# Side-chain changes in a helical minibinder against a bacterial cupin domain

The surface covered by this binder was a patch of β-strands and adjoining loops on a bacterial cupin domain. It offered aromatic rings and small nonpolar residues, along with a lysine and a glutamate. The starting design was a 63-residue minibinder with three helices.

Target sequence: MKIDVLTPSCNLSTIRDGRGGIFTWVPPEPIVEFNLLVMHPGKVRGLHYHPHFVEYLLFIDGQGALVTKDDFDDPDCPEEFIHVSRGVCTRTPAGVMHTVYAVTTLTFVAMLTRQWDHCDPPLVQVEPLPHTLEEKR

Starting binder sequence: QDDIESLKQELRALAFLLRRVKDEEFRKIIKEQFKKVMEKMGEDPEGKKELGELSKFYEEVLR

Computed backbone of the complex, before any changes:
Amino acid sequence: MKIDVLTPSCNLSTIRDGRGGIFTWVPPEPIVEFNLLVMHPGKVRGLHYHPHFVEYLLFIDGQGALVTKDDFDDPDCPEEFIHVSRGVCTRTPAGVMHTVYAVTTLTFVAMLTRQWDHCDPPLVQVEPLPHTLEEKR
Amino acid sequence: QDDIESLKQELRALAFLLRRVKDEEFRKIIKEQFKKVMEKMGEDPEGKKELGELSKFYEEVLR
Repeated sequence: MKIDVLTPSCNLSTIRDGRGGIFTWVPPEPIVEFNLLVMHPGKVRGLHYHPHFVEYLLFIDGQGALVTKDDFDDPDCPEEFIHVSRGVCTRTPAGVMHTVYAVTTLTFVAMLTRQWDHCDPPLVQVEPLPHTLEEKR
Repeated sequence: QDDIESLKQELRALAFLLRRVKDEEFRKIIKEQFKKVMEKMGEDPEGKKELGELSKFYEEVLR
């Protein structure tokens, strides 16, 4: 799986002292833009990739799925499902297709290695949204 | 009406996940939310009618 799930120096359940804890992720590349996203339950964002930057997601609250397929054009490439919730941090390389599904209200920070407005295009949509109740499976 | 369509869209997204997610703990979380949406939908007479018409589908999704 090309999307990385990043382990912090400590987790949210670890008490480092009586004040709480510090949980640290150290990206190997600089972050130059970040956004706070709030997704309502059942909403879907993505079915796209970013050709020009790496995207880190830090999930703050709620429950959801980050869905990816490393090679979208390969029918043998498996679809991967990452359970995302508070304290999960992911790194999505440039060119990697991904989609976020909100199960509950889902709150997260997106962190980019290049500014959105300086990228042309900032994303490439792979498929239209959304799915239906009667979708084939 | 927009509320009913929004709830239907939510059920579709959750059903997509339930057909594909294998982890039982994560599936339980998704099922819980699915049932909450159905309860919300059932608070409206039109939503309750839609739930009745699709009851077999919902039972299969939640299995």

All structures here were models, and every effect on binding came from a computed interface score rather than an experiment.

At the start, binder helix 1 ran from the target's K43 and G42 across Y101 and F81 to E79. Helix 2 lay against the target's Q63, G64, A65, H83 and V103, while helix 3 reached L133. Each trial was made from and compared with the best design so far, called the reference. Changes always name binder residues.

## Trial 1: F26T/I29F

F26T/I29F was predicted to impair binding severely. In the reference, the ring of binder F26 rested on target G64, A65, H83 and V103, and its helix 2 neighbor I29 lay against target Q63. The variant could not be placed reliably on the target. Threonine probably covered too little of the patch, and phenylalanine may have crowded Q63, but the two effects could not be separated.

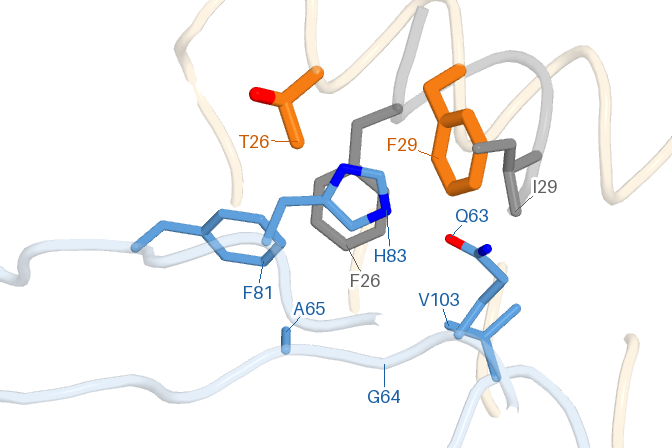
F26T/I29F near target Q63, G64, A65, H83 and V103, with old side chains in gray, new ones in orange and target residues in blue. Only one of the repeated predictions is pictured each time, with dashes for its possible hydrogen bonds; the discussion ignores those that don't recur across predictions.

## Trial 2: R19A

R19A left predicted binding about where it was. Binder R19, on helix 1, had only grazed target L133, and alanine made no lasting contact. Binder R12 also lost its contact with L133, which suggested that neither arginine contributed much there. The starting design remained the reference.

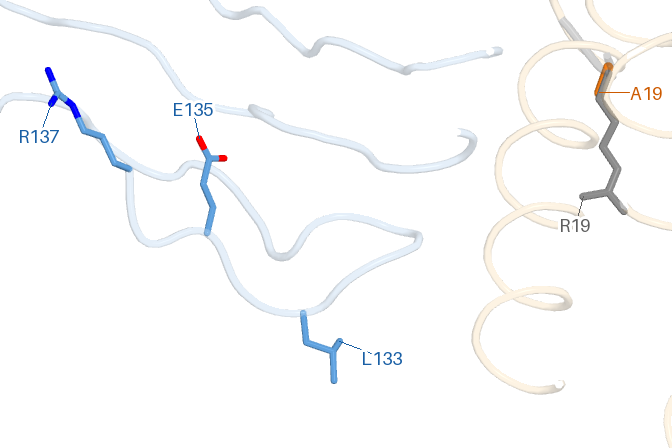
R19A beside target L133, E135 and R137.

## Trial 3: E10F/F16A

The E10F/F16A variant was expected to be a much weaker binder. On helix 1, E10 had touched target P41 and G42, while F16 had sat against target F81, Y101 and H131. No dependable binding mode emerged after the changes. Stripping a ring from that aromatic cluster was a plausible cause, although the new phenylalanine at position 10 could have shared the blame.

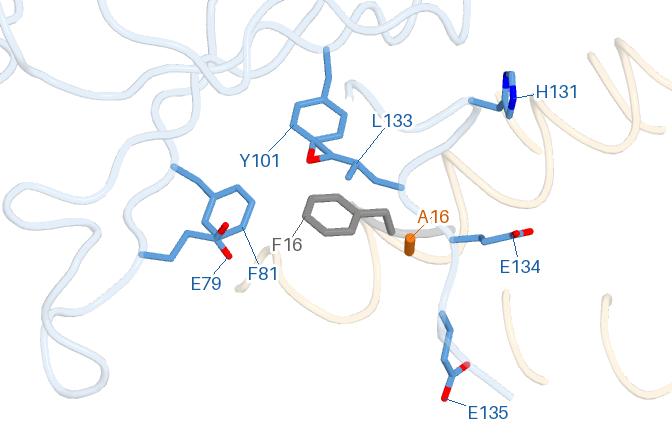
F16A with target F81, Y101, H131 and nearby residues.

## Trial 4: S6E/E53K

S6E/E53K scored roughly level with the reference and was not kept. Binder S6, early in helix 1, had hydrogen-bonded to target K43. Glutamate might have paired with that lysine, but in the model it only brushed it. Position 53, on helix 3, stayed clear of the target with either charge, and binder R12 again let go of target L133. The serine's hydrogen bond appeared to be dispensable in this setting.

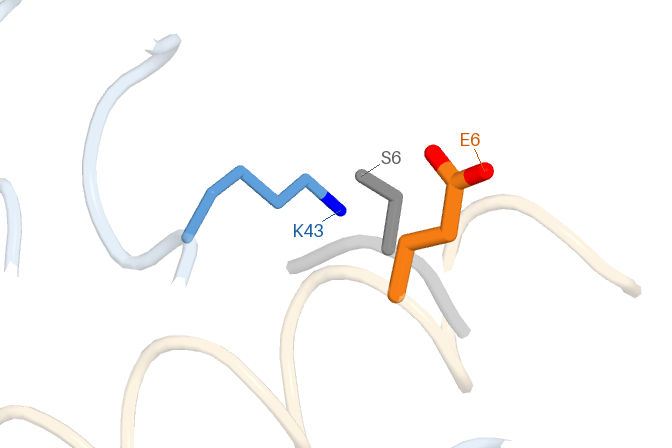
S6E next to target K43.

## Trial 5: F26M/Q33W

F26M/Q33W underperformed in silico by a wide margin. Binder F26 and Q33 had both touched target V103 from helix 2, and the variant had no trustworthy pose. Methionine is hydrophobic but lacks the flat, rigid face that F26 had laid over target G64 and A65. Tryptophan may also have been too bulky beside V103.

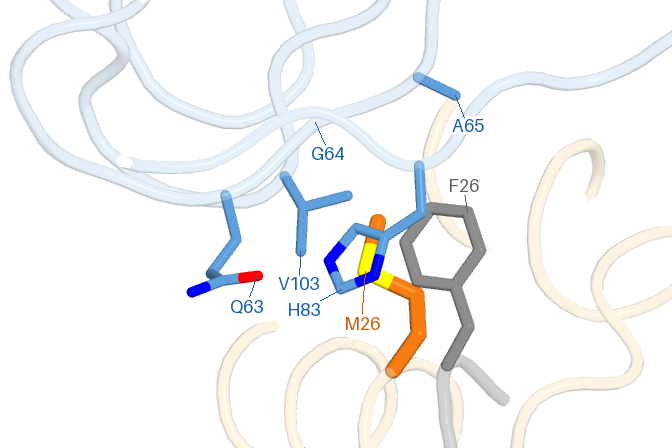
F26M among target Q63, G64, A65, H83 and V103.

## Trial 6: F26V

F26V was predicted to bind far worse. This change alone was enough to leave the binder's placement uncertain, so it isolated the importance of position 26. Valine is nonpolar, but it was probably too short to span target G64, A65, H83 and V103, and its β-branched shape is less favorable in a helix. The loss of F26 might therefore also have accounted for trials 1 and 5.

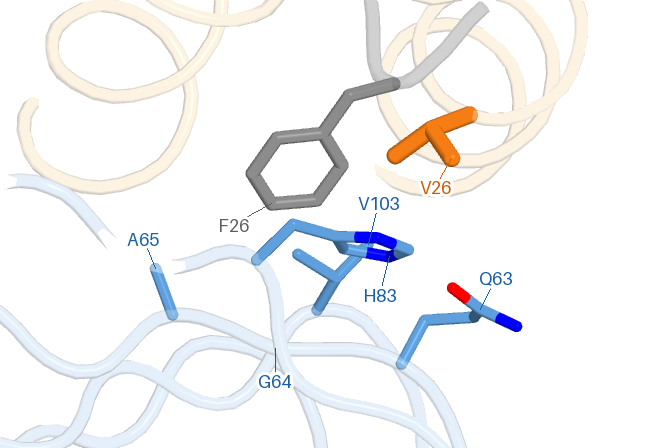
F26V facing target G64, A65, H83 and V103.

## Trial 7: I30M/Q33D

By the score, I30M/Q33D was greatly inferior. Binder I30 and Q33 had both leaned on target V103, and the variant yielded no convincing complex. Aspartate would bring a short, charged side chain close to a nonpolar valine, while methionine would replace a compact shape with a flexible one. Either could have disturbed the fit.

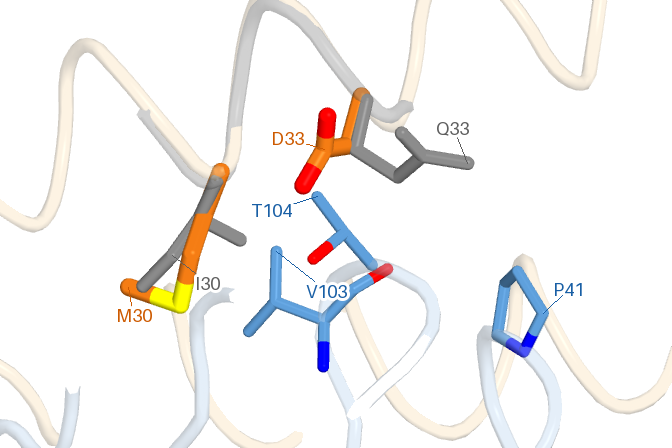
I30M/Q33D, overlaid on the reference pose, near target P41, V103 and T104.

## Trial 8: E10Y

E10Y was predicted to improve binding, and it became the reference. Tyrosine kept the glutamate's contacts with target P41 and G42, reached across to V103 and formed a hydrogen bond with the V103 backbone. A ring with a polar tip seemed to suit this spot, where nonpolar surface lay beside an accessible main chain. The gain came even though binder S6 lost its hydrogen bond to target K43 and binder R12 left target L133.

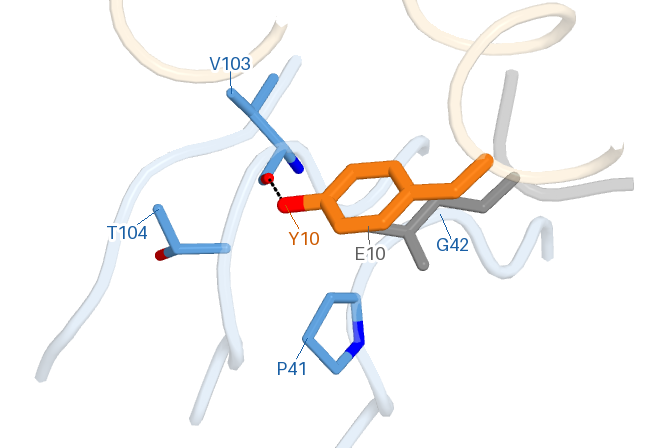
E10Y with target P41, G42, V103 and T104.

## Trial 9: V21A/I29V

V21A/I29V was expected to be a weaker binder than the E10Y reference. Both shortened side chains kept their partners: position 21, in the loop after helix 1, still touched target F81, and position 29 still touched target Q63. Elsewhere, binder R20 gained packing against target E79, but binder Y10 lost its packing against target V103. That loss may have mattered, though the local contacts did not explain the decline.

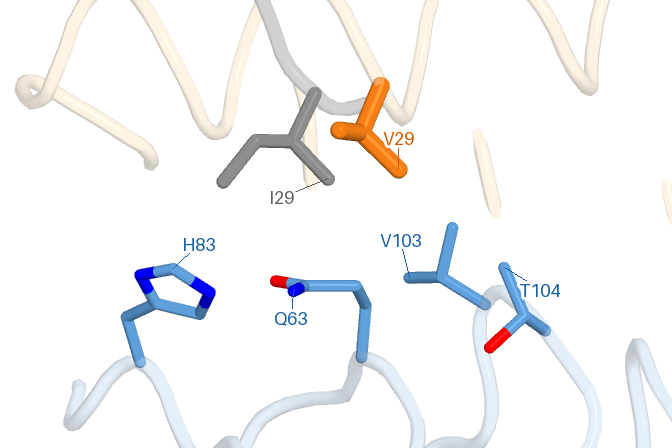
I29V near target Q63, H83, V103 and T104.

## Trial 10: F16Y/F26Y

F16Y/F26Y was predicted to impair binding sharply. Binder Y16 kept the phenylalanine's contact with target Y101 and added a hydrogen bond to target E79. Binder Y26 hydrogen-bonded to the backbone of target G64 and A65 and still lay against A65 and H83, but it no longer packed against G64 or V103.

A hydroxyl must give up water to enter an interface, so a new hydrogen bond need not be a net gain. Here the bonds may have failed to repay that cost and the lost packing, although neither tyrosine was tested alone.

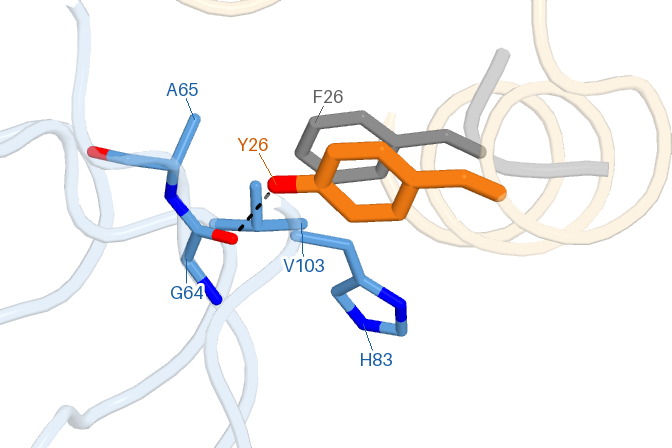
F26Y against target G64, A65, H83 and V103.

## Trial 11: R19N/I29Y

The R19N/I29Y variant was predicted to bind much worse, and its position on the target was unresolved. Binder R19 had made no consistent contact in this reference, whereas I29 had rested on target Q63. Since alanine had been tolerated at position 19, a bulky ring at 29 was the likelier cause. Asparagine is a poor helix former, however, and could also have contributed.

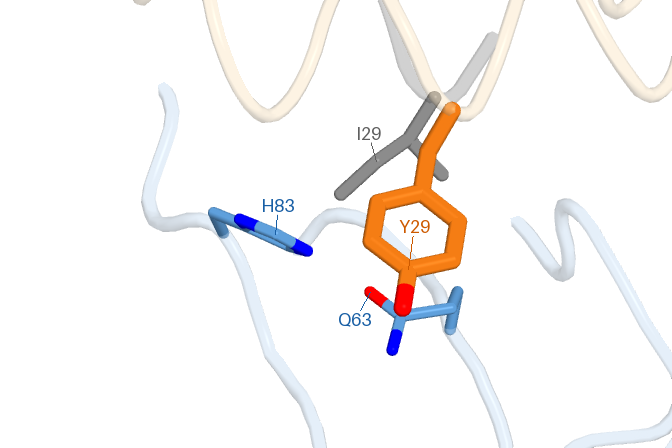
I29Y beside target Q63 and H83.

## Trial 12: Y10D/L17V

Y10D/L17V outperformed the reference in silico and replaced it. Aspartate gave up the tyrosine's contacts with target P41 and V103, stayed against G42 and formed a salt bridge with K43. Binder V17, on helix 1, touched the same target residues as leucine had: A65, F81 and Y101.

The whole binder also shifted. Its S6 regained the hydrogen bond to target K43, L14 met target G42 and R20 packed against target E79, while F26 lost touch with target A65. The new charge pair and the smaller residue at 17 may together have let helix 1 settle more favorably, but neither change could be credited separately.

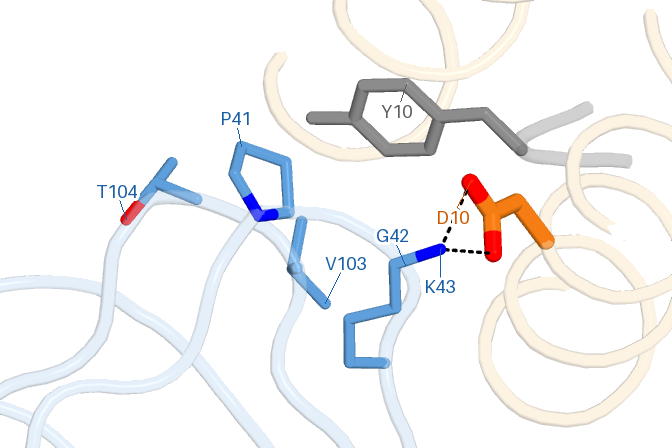
Y10D with target P41, G42, K43 and V103.

## Trial 13: A15L/R20W

A15L/R20W was far inferior by the score. Position 15, on helix 1, did not engage the target as either alanine or leucine. Binder R20 had lain against target E79 and F81 and formed a salt bridge with E79, whereas tryptophan kept only the F81 contact. The lost charge pair was the most likely explanation, since arginine could offer both a chain for the aromatic ring and a positive tip for the glutamate.

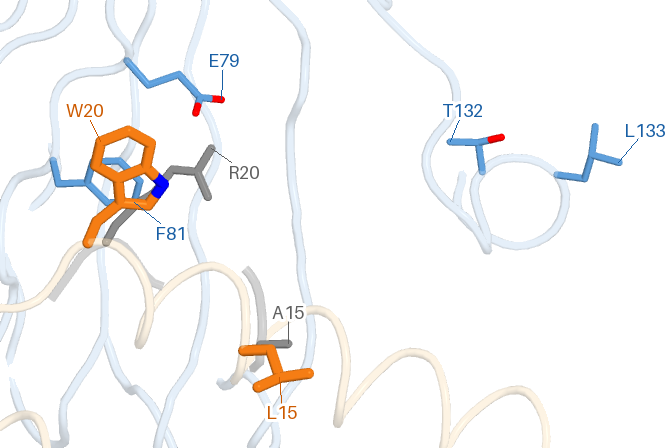
A15L/R20W near target E79, F81, T132 and L133.

## Trial 14: L14V/V17T

L14V/V17T was expected to be a far weaker binder. Binder L14 had covered target G42 and V103, and V17 had nestled against target A65, F81 and Y101. The variant produced no reliable docked arrangement. Valine at 14 may have fallen short of its partners, while threonine at 17, though close to valine in shape, would put a hydroxyl in largely nonpolar surroundings.

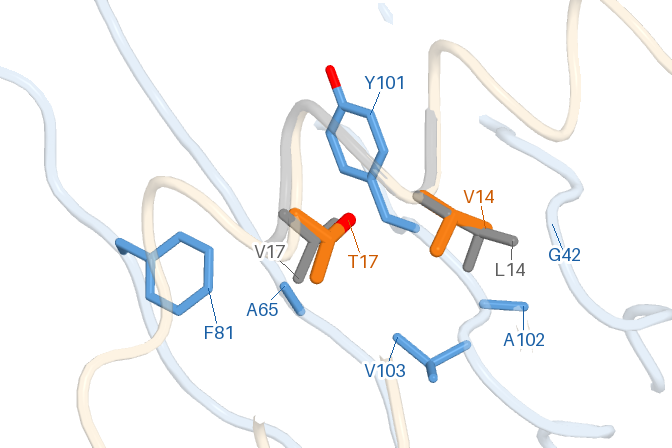
L14V/V17T, superimposed on the reference pose, with target G42, A65, F81, Y101 and V103.

## Trial 15: E25D/I29V

E25D/I29V made essentially no difference to predicted binding and was not carried forward. Position 25, on helix 2, had no persistent target contact with either acid. Valine at 29 preserved the contact with target Q63, so isoleucine's extra carbon appeared unnecessary in this reference.

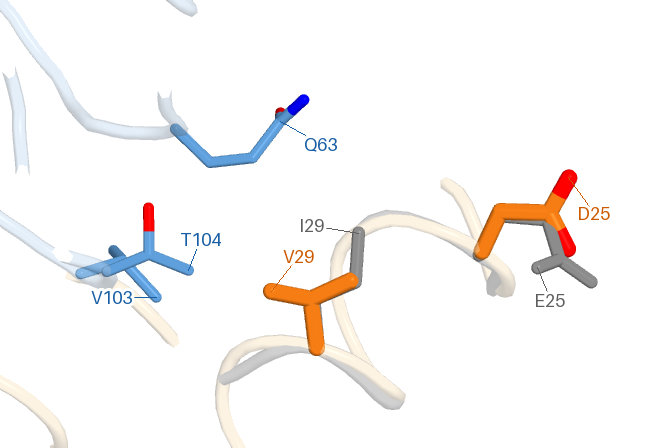
I29V alongside target Q63, V103 and T104.

## Trial 16: V21A/I29V

V21A/I29V, now added to the Y10D/L17V design, was predicted to bind better and became the reference. Binder A21 only skimmed target F81, and V29 stayed against target Q63. Meanwhile, binder F26 gained contacts with both Q63 and F81, as if trimming its neighbors had let the ring settle closer.

The same pair had been unfavorable in trial 9, so its value depended on the rest of the binder, perhaps through the shifted pose. Because I29V had been neutral alongside E25D, V21A was probably involved in the gain, either alone or together with I29V.

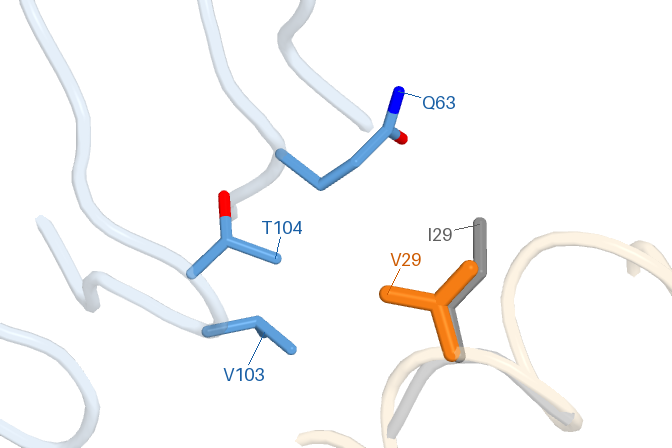
I29V with target Q63, V103 and T104.

## Trial 17: D2Q/K56E

D2Q/K56E was about equal to the reference by the score and was not adopted. Binder D2, in the N-terminal loop, had made only glancing contact with target K43, and glutamine lost even that. Position 56, on helix 3, remained away from the target after its charge was reversed. Both seemed peripheral to the interface.

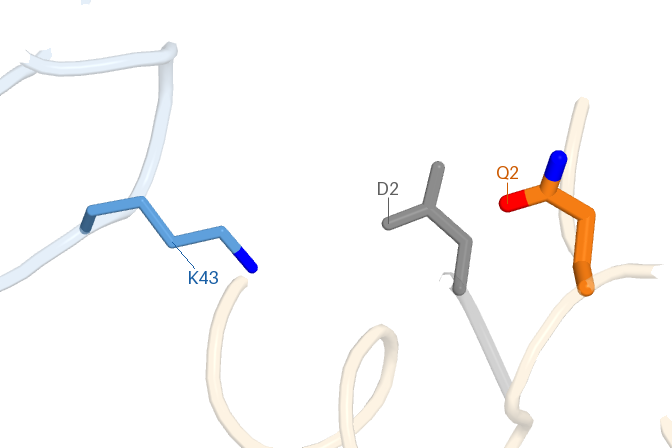
D2Q near target K43.

## The final design and what this target favored

The best design came from trial 16 and differed from the start by E10D/L17V/V21A/I29V. It was predicted to bind far better than the starting design, and its interface was modelled with confidence.

Final binder sequence: QDDIESLKQDLRALAFVLRRAKDEEFRKVIKEQFKKVMEKMGEDPEGKKELGELSKFYEEVLR

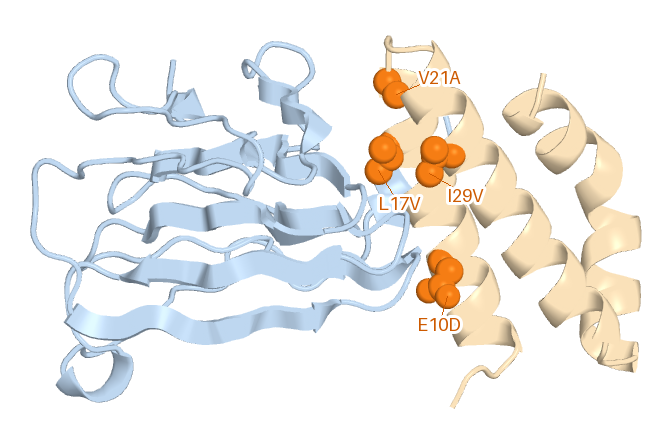
The whole final complex, with the target in pale blue, the binder in pale orange and the side chains that differ from the start as orange spheres.

The predictions favored a nonpolar center built from binder helices 1 and 2. The clearest preference was for phenylalanine at 26, which finally touched target Q63, G64, F81, H83 and V103. Every variant that replaced it scored far worse. Paired changes also supported keeping binder F16 against target V67, F72 and Y101, an aliphatic residue at 17 against target A65, F81 and Y101, and binder L14, I30 and Q33 around target V103.

On either side of that center, the models favored complementary charges, with binder D10 paired to target K43 and binder R20 to target E79. Tyrosine at 10 offered another route, through the target's V103 backbone. Small side chains at 21 and 29 were favored only once D10 and V17 were present, and the changes tried at 2, 25, 53 and 56 mattered little.

The predictions argued against shrinking the central aromatics, adding hydroxyls or charges to the nonpolar contacts, placing large rings at 29 or 33, and giving up the arginine at 20. Most of those warnings came from paired changes, so they were less certain than the preference for phenylalanine at 26.